# Reading an antibody interface with a Peptoniphilus HNH domain

The target is an HNH domain-containing protein from Peptoniphilus, possibly a single domain of it: MKERAECEICGRYDYLEEHHLIPGIANRKLSDKYKLRINVCRACHNKIHNEKELMNWSKKRGQKLFERKHSREEFIKVFGMSYL

The starting binder is an antibody Fv: VH: QVQLVQSGAEVKKPGASVKVSCKASGYTSLTISMNWVRQATGQGLEWMGWIVPLFGLAGYAQKFQGRVTMTRNTSISTAYMELSSLRSEDTAVYYCARGNEERRHHSYAYWGQGTTVTVSS VL: QSVLTQPPSVSAAPGQKVTISCSGSSSLIGANDVSWYQQLPGTAPKLLIYDNNKRPSGIPDRFSGSKSGTSATLGITGLQTGDEADYYCGTVDRSGGSSTVFGGGTKLTVL

Predicted starting complex, target first:
């Protein structure tokens, strides 16, 4: 059951998709564990996955969110590298 | 603090186009939309559309669909609004406006100083 | 013609209280949060109230907002001559996407 909400990127009121800020099979589970997820409309979600600059922004945002509660050293330990 | 500084006044003839710039400075997010609002002399505020600078994704009010294009250059933190096929009714002050981190959309904490566009026949 | 209805003008004496109404449909004001803007002569609008009743930093508490049903109200107490301005309500129109709509404006005269 889907409800419409405000896209976290563009503000459009639409059906949203969950985007894991740091993608990859292992990283997806870690993004879930650390709540590194945003809800976005399909148009924004498609642009993130189709444009390298936006995917890079997504990873950096995921790391910034993680570092609100954890250190950069912890991030590197968990995710294997730093995007910042 | 965010500051929005717009390009200078323009005088145009009917049928021409105008492109207004809005440069953001201070602590700004490229994922908060830049909005364009115009105001004719003695009239109210009229929303024209928005662009999310990092994404380049834009949306336009139905009234302006087909005549307005909103773009940006993220390297210089500048958004642009171009209005084509100008008519005398397009004479107005054009503002850029945006939200802040607490309220990112549809409520505008920051406004440019306005750009007067005069369309004279 | 605005889809949000405001009185064209209101007036009150310095020190007094005034209210400015903003009426819309159930799908506009009924369903969405309201913002209020002050526009002093010759200047850009300034945000006074967002999310129906919240004040941005720097806005004095004599400015207040409320919403009930399909109507929103801006309240101004302790009127000062510097409050003489145009006041606009604004909200979201979610039909056909999302857009911002403004009321037609209310001119406040401080007599």
């Amino acid at each position: 059951m889907k409800e419409r909400a405000e896209c976290e990127i563009c503000g459009r009121y639409d059906y949203l998709e969950e985007h894991h800020l740091i993608p990859g099979i292992a990283n997806r589970k870690l993004s879930d564990k650390y709540k590194l997820r945003i809800n976005v409309c399909r148009a924004c979600h498609n642009k993130i996955h189709n444009e390298k600059e936006l995917m890079n922004w997504s990873k950096k945002r995921g790391q910034k969110l993680f570092e609100r509660k954890h250190s950069r050293e912890e991030f590197i330990k968990v995710f294997g590298m730093s995007y910042l | 603090q965010v500051q929005l500084v717009q390009s200078g006044a323009e005088v145009k003839k009917p049928g021409a186009s105008v492109k207004v710039s809005c440069k953001a400075s201070g602590y700004t997010s490229l994922t908060i939309s830049m909005n364009w609002v115009r105001q004719a002399t003695g009239q109210g505020l009229e929303w024209m559309g928005w662009i999310v600078p990092l994404f380049g994704l834009a949306g336009y009010a139905q009234k302006f669909q087909g005549r307005v294009t909103m773009t940006r250059n993220t390297s210089i933190s500048t958004a642009y609004m171009e209005l084509s096929s100008l008519r005398s009714e397009d004479t107005a002050v054009y503002y850029c406006a945006r939200g802040n981190e607490e309220r990112r959309h549809h409520s505008y904490a920051y406004w440019g100083q306005g750009t007067t566009v005069t369309v004279s026949s | 013609q605005s889809v949000l209805t405001q009185p064209p003008s209101v007036s009150a004496a310095p020190g007094q209280k005034v209210t400015i109404s903003c009426s819309g449909s159930s799908s506009l004001i009924g369903a969405n949060d309201v913002s209020w803007y002050q526009q002093l002569p010759g200047t850009a609008p300034k945000l006074l109230i967002y999310d129906n009743n919240k004040r941005p930093s720097g806005i004095p508490d004599r400015f207040s907002g409320s919403k009930s049903g399909t109507s929103a109200t801006l309240g101004i107490t302790g009127l000062q001559t510097g409050d003489e301005a145009d006041y606009y309500c604004g909200t979201v129109d979610r039909s056909g996407g999302s857009s911002t709509v403004f009321g037609g404006g209310t001119k406040l005269t401080v007599l």

The site has a helical side, including target Cys44, Lys47, Ile48, Leu54 and Trp57, and a side built from strands, including target Glu6, Gly11 and Tyr13. A loop contributes target Ile9 and Cys10. Heavy CDR-H1 and CDR-H2 cover the helices, CDR-H2 and CDR-H3 meet the loop, and CDR-H3 shares the strands with light CDR-L3.

Every structure and outcome here reflects how a computational model sees the interface, and none is a laboratory measurement. Residues are numbered sequentially along each chain, not by an antibody scheme. Each mutant is made from, and compared with, the best design so far.

## The heavy loops on the strands and helices

Would mutating heavy histidine 106 to glycine help or hurt the interaction with the target?

Result: Neither, really, according to the prediction. Heavy His106 only grazes target Glu6 and Gly11, and glycine makes no lasting contact. Elsewhere, light Ser98 gains a hydrogen bond to the backbone of target Gly11. The histidine ring seems to contribute little in this design, and the starting sequence stays.

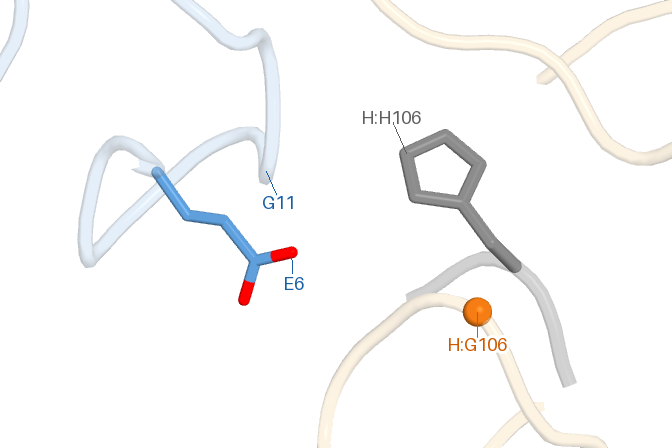
Heavy histidine 106 to glycine beside target Glu6 and Gly11, with the old side chain in gray, the new residue in orange and the target residues in blue. Here and below, any dashes link polar atoms that lie close in one sampled model; only those that persist from model to model count as bonds in the text.

How would you rate heavy leucine 54 to aspartate: better binder, worse binder, or equivalent?

Result: A worse binder, as modelled. Heavy Leu54 rests against target Leu54 and Trp57, whereas the aspartate mutant cannot be placed reliably on the target. A likely reason is that a carboxylate gives up water at a cost that these hydrophobic neighbors do little to repay. Leucine stays.

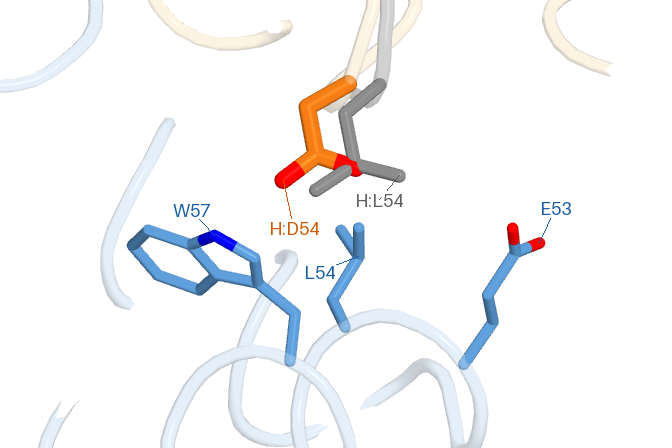
Heavy leucine 54 to aspartate, overlaid on the earlier design's pose, with target Glu53, Leu54 and Trp57.

## CDR-L3 and the flank of CDR-H2

Does light serine 98 to glycine make a stronger binder than the best design so far, or a weaker one?

Result: A stronger binder is predicted. Light Ser98 hydrogen-bonds to the backbone of target Tyr13, which glycine hardly reaches. However, light Gly97 now makes a backbone-to-backbone hydrogen bond with that tyrosine and light Val92 packs against it, while light Arg94 loses its salt bridge to target Glu6. Glycine allows backbone angles that other residues resist, which may let the loop settle more comfortably. The mutation is carried forward.

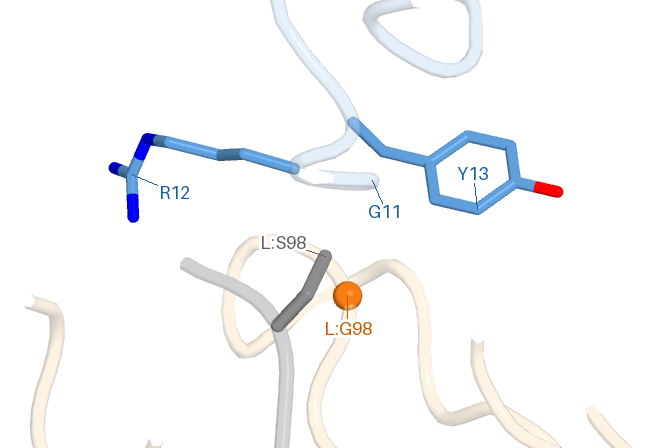
Light serine 98 to glycine, with target Gly11, Arg12 and Tyr13.

Taken together, do heavy leucine 57 to isoleucine and light glycine 97 to methionine push affinity up or down?

Result: Predicted affinity goes up. Heavy Ile57 keeps leucine's contacts with target Cys44 and Lys47 and adds target Ala43. Light Met97 retains the backbone bond to target Tyr13 and lies against target Arg12, whose long side chain offers nonpolar surface as well as charge. Light Arg94 and Gly96 gain hydrogen bonds from their backbones to target Arg4, while heavy His105 and His106 lose bonds to the backbones of target Ile9 and Gly11, respectively. Added packing plausibly explains the gain, but neither mutation can take the credit alone. Both are kept.

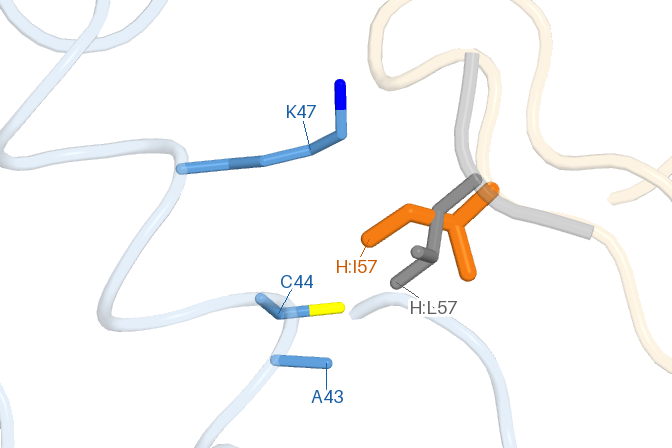
Heavy leucine 57 to isoleucine, with target Ala43, Cys44 and Lys47.

Would light glycine 96 to leucine help or hurt?

Result: It is predicted to hurt. The backbone of light Gly96 bonds to target Arg4, but leucine finds no steady partner, and light Arg94 also loses its bond to that arginine. Heavy His105 leaves target Glu6, although it and heavy His106 regain their bonds to the target backbone. The light loop may need glycine here to turn its backbone toward target Arg4. Glycine stays.

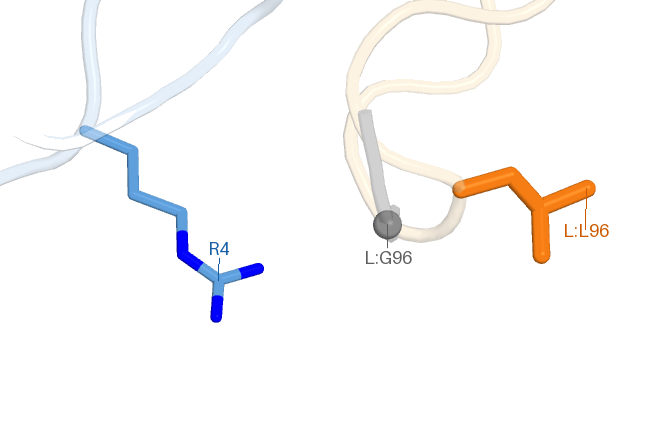
Light glycine 96 to leucine, with target Arg4.

## Around the target helices

What do you make of heavy valine 52 to leucine with heavy isoleucine 57 to valine: better, worse, or equivalent?

Result: A far worse binder in the prediction. Heavy Leu52 still meets target Cys10, but heavy Val57 gives up target Ala43, Cys44 and Lys47 and merely brushes target Arg12. Heavy Phe55 loses its backbone hydrogen bond to target Lys47, while heavy His106 gains a bond to target Gly11. CDR-H2 appears to loosen from the helix, though either mutation could be responsible. Neither is kept.

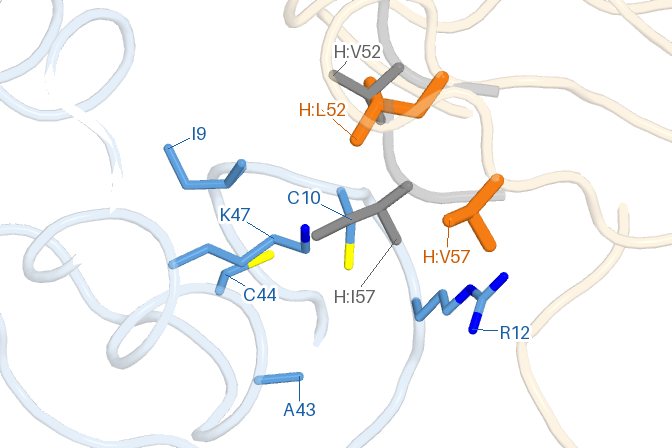
Heavy valine 52 to leucine and isoleucine 57 to valine, with target Cys10, Arg12, Ala43, Cys44 and Lys47.

Which better describes heavy phenylalanine 55 to tryptophan combined with light methionine 97 to glutamate: a stronger binder or a weaker one?

Result: A much weaker one, as computed. Heavy Phe55 nestles among target Ile9, Cys44, Lys47, Ile48, Leu54 and Trp57, and light Met97 lies on target Arg12. The mutant has no dependable pose, so its contacts cannot be read. Tryptophan may be too bulky for that pocket, but its effect cannot be separated from the glutamate's. Both mutations are dropped.

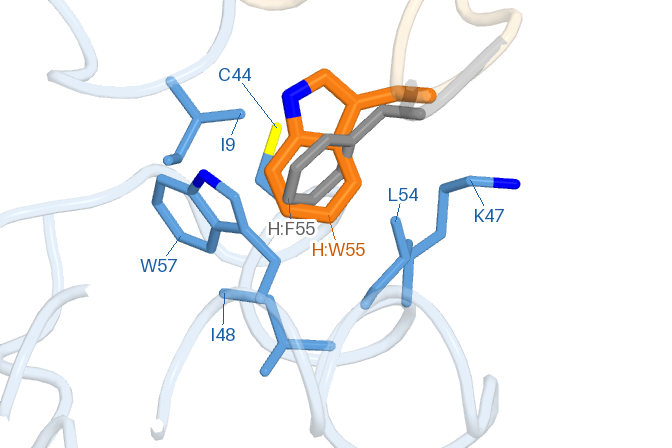
Heavy phenylalanine 55 to tryptophan, among target Ile9, Cys44, Lys47, Ile48, Leu54 and Trp57.

In your view, does heavy leucine 54 to valine move affinity up or down?

Result: Sharply down, in the prediction. Leucine's packing against target Leu54 and Trp57 gives way to an uncertain placement of the whole binder. Valine is hydrophobic too, but it is shorter and branches next to the backbone. Together with the aspartate mutant, this suggests that the position needs leucine's reach and shape as well as its nonpolar character. Leucine remains.

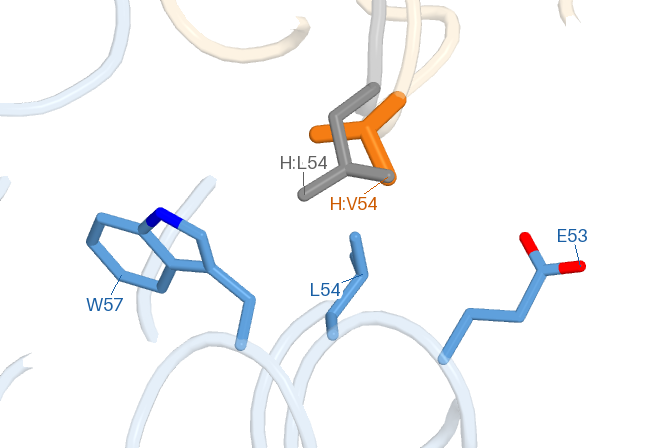
Heavy leucine 54 to valine, with target Glu53, Leu54 and Trp57.

Would heavy threonine 31 to aspartate help or hurt the interaction?

Result: It is predicted to help greatly. Heavy Thr31 simply leans on target Trp57. Aspartate keeps that contact, adds a hydrogen bond to the tryptophan and forms a salt bridge with target Arg61. An indole NH and a positive guanidinium group are natural partners for a carboxylate, which probably explains why aspartate suits this position and not heavy position 54. This mutant becomes the best design so far.

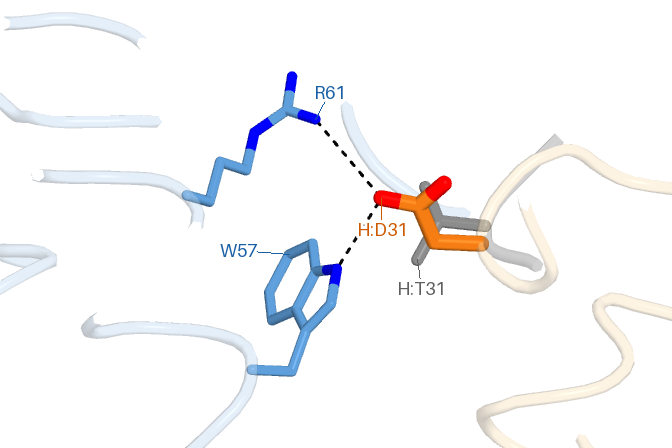
Heavy threonine 31 to aspartate, with target Trp57 and Arg61.

## The light chain at target Tyr13

How would you judge light glycine 98 to alanine: better binder, worse binder, or equivalent?

Result: A worse binder is expected. Alanine packs against target Tyr13, which glycine only skims. Heavy Val52 also reaches target Ile9, and heavy His106 bonds to the backbone of target Gly11. These added contacts do not explain the decline. Since glycine outranks both serine and alanine here, backbone freedom may matter more than a side chain. Glycine is retained.

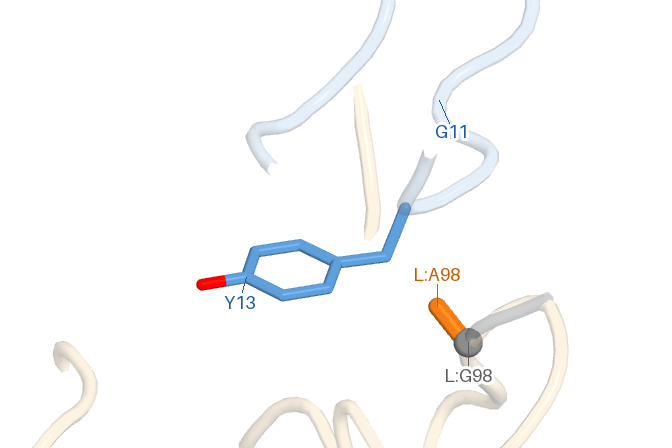
Light glycine 98 to alanine, with target Gly11 and Tyr13.

## The pocket, the Cys10 loop and the rim

Do heavy valine 52 to phenylalanine and heavy phenylalanine 55 to tyrosine together give a stronger binder or a weaker one?

Result: A far weaker one, as modelled. Heavy Val52 sits on target Cys10 and heavy Phe55 fills its pocket, but the double mutant settles into no convincing arrangement. A ring replacing valine could crowd the loop, and tyrosine's hydroxyl could be costly to bury. The pair does not tell us which matters, and neither is adopted.

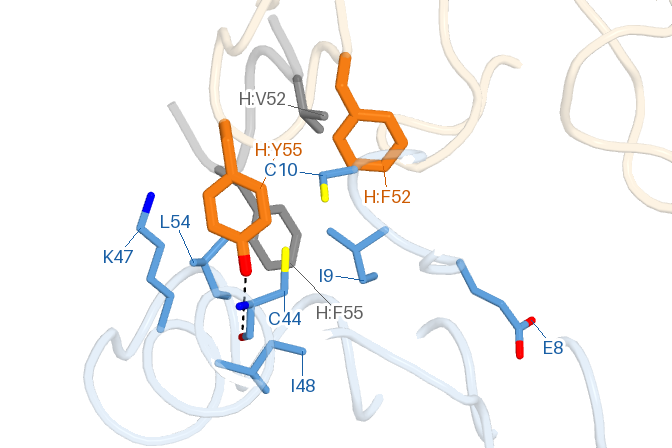
Heavy valine 52 to phenylalanine and phenylalanine 55 to tyrosine, with target Ile9, Cys10, Cys44, Lys47, Ile48 and Leu54.

Which way does heavy phenylalanine 55 to histidine push affinity?

Result: Computed affinity falls a long way. Of phenylalanine's packing partners, histidine keeps only target Cys44 and Lys47. The losses spread: heavy Ile57 leaves target Ala43 and Cys44, and heavy Asp31 loses its hydrogen bond to target Trp57. The smaller, more polar ring probably fills the pocket poorly, suggesting that phenylalanine also steadies its neighbors. Phenylalanine stays.

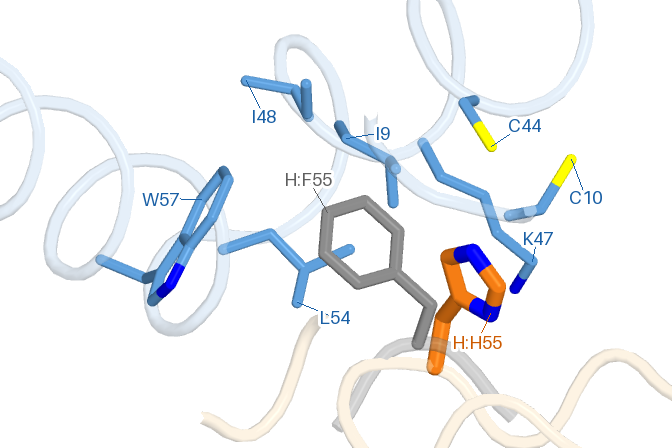
Heavy phenylalanine 55 to histidine, with target Ile9, Cys44, Lys47, Ile48, Leu54 and Trp57.

Would heavy tryptophan 50 to leucine help or hurt?

Result: It hurts the modelled interaction. Heavy Trp50 presses on target Cys10, which leucine scarcely reaches. Heavy Ile57 loses target Ala43, and light Arg94 loses a hydrogen bond to target Tyr13. In exchange, heavy Val52 meets target Ile9, and heavy His105 and His106 bond to the backbones of target Glu8 and Gly11. These gains apparently cannot replace the broad indole ring, and tryptophan is kept.

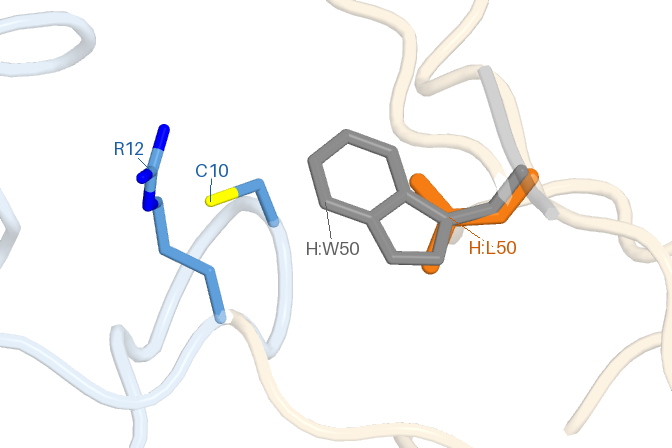
Heavy tryptophan 50 to leucine, with target Cys10 and Arg12.

Is the binder better, worse or equivalent with light serine 95 to arginine?

Result: About equivalent, by prediction. Serine and arginine alike make only glancing contact with target Arg4. The position probably lies far enough out on the rim to accommodate the extra length and charge. The best design so far is unchanged.

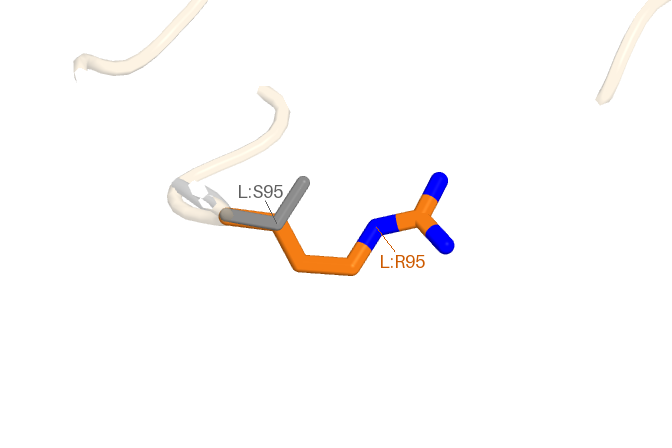
Light serine 95 to arginine, with no target residue near enough to be drawn.

Does heavy valine 52 to isoleucine give a stronger binder or a weaker one?

Result: A much weaker one is predicted. Isoleucine keeps valine's contact with target Cys10 and adds target Ile9, so the contacts alone do not account for the drop. Every mutant with a larger residue here fares far worse, which suggests a tight space, although only this one isolates the position. Valine stays.

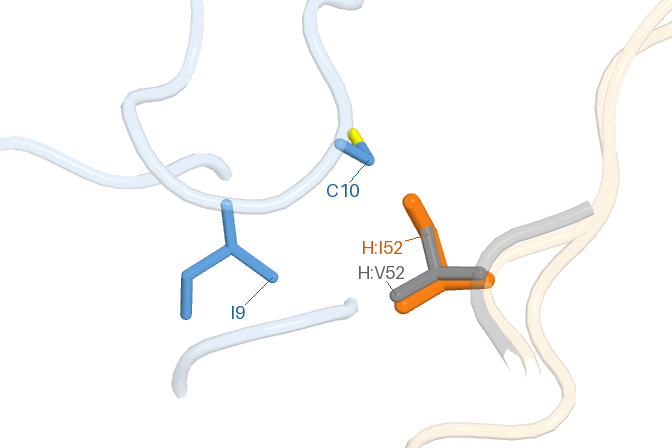
Heavy valine 52 to isoleucine, with target Ile9 and Cys10.

Would you expect heavy tryptophan 50 to arginine to send affinity up or down?

Result: Down, in the prediction. Tryptophan's packing on target Cys10 becomes faint contact with target Cys10, Gly11 and Arg12. Heavy Phe55, Ile57 and His105 lose their packing against target Cys44, Ala43 and Glu6, respectively, although the CDR-H3 histidines again gain bonds to the target backbone. Since leucine also falls short, the missing aromatic surface is a likelier common cause than charge. Tryptophan remains.

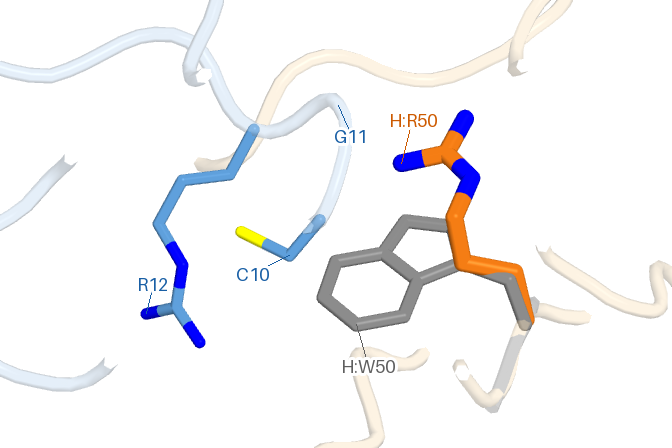
Heavy tryptophan 50 to arginine, with target Cys10, Gly11 and Arg12.

## The whole interface

The best design overall is: VH: QVQLVQSGAEVKKPGASVKVSCKASGYTSLDISMNWVRQATGQGLEWMGWIVPLFGIAGYAQKFQGRVTMTRNTSISTAYMELSSLRSEDTAVYYCARGNEERRHHSYAYWGQGTTVTVSS VL: QSVLTQPPSVSAAPGQKVTISCSGSSSLIGANDVSWYQQLPGTAPKLLIYDNNKRPSGIPDRFSGSKSGTSATLGITGLQTGDEADYYCGTVDRSGMGSTVFGGGTKLTVL

It carries heavy threonine 31 to aspartate, heavy leucine 57 to isoleucine, light glycine 97 to methionine and light serine 98 to glycine. It is predicted to bind far better than the start, and its interface is modelled with confidence.

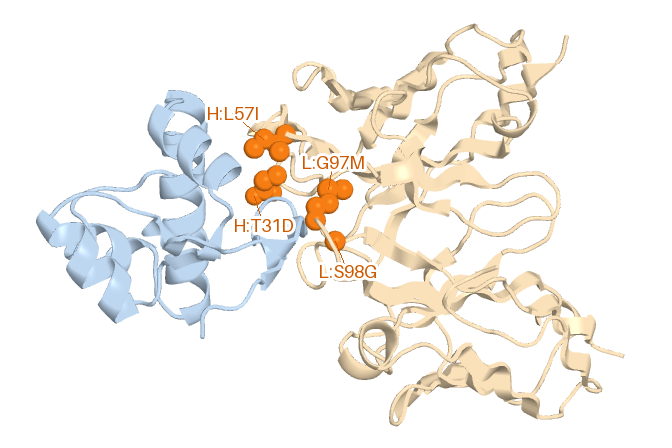
The final complex, with the target in pale blue, the binder in pale orange and the side chains that differ from the start as orange spheres.

What does this target want from a binder? The predictions favor a closely fitted hydrophobic CDR-H2: heavy Phe55 in the pocket, heavy Leu54 against target Leu54 and Trp57, and the broad heavy Trp50 and compact heavy Val52 on target Cys10. Beside that core, they favor aspartate at heavy position 31, paired with target Trp57 and Arg61. Heavy Arg104 also lies near that target arginine, a possible repulsion that no mutant tests.

Along the strands, the predictions favor a CDR-L3 with glycines at light positions 96 and 98, offering its backbone to target Arg4 and Tyr13. Light Met97 on target Arg12 and heavy Ile57 on the helix add nonpolar packing, though they are supported only as a pair. Heavy position 106 and light position 95 each tolerate the one change tried.

The predictions argue against adding side chains at those glycines, enlarging heavy Val52, shortening or charging heavy Leu54, and replacing the rings of heavy Trp50 or Phe55. In this core, even a conservative mutation can cost a great deal of predicted affinity, and an added contact does not guarantee a better fit.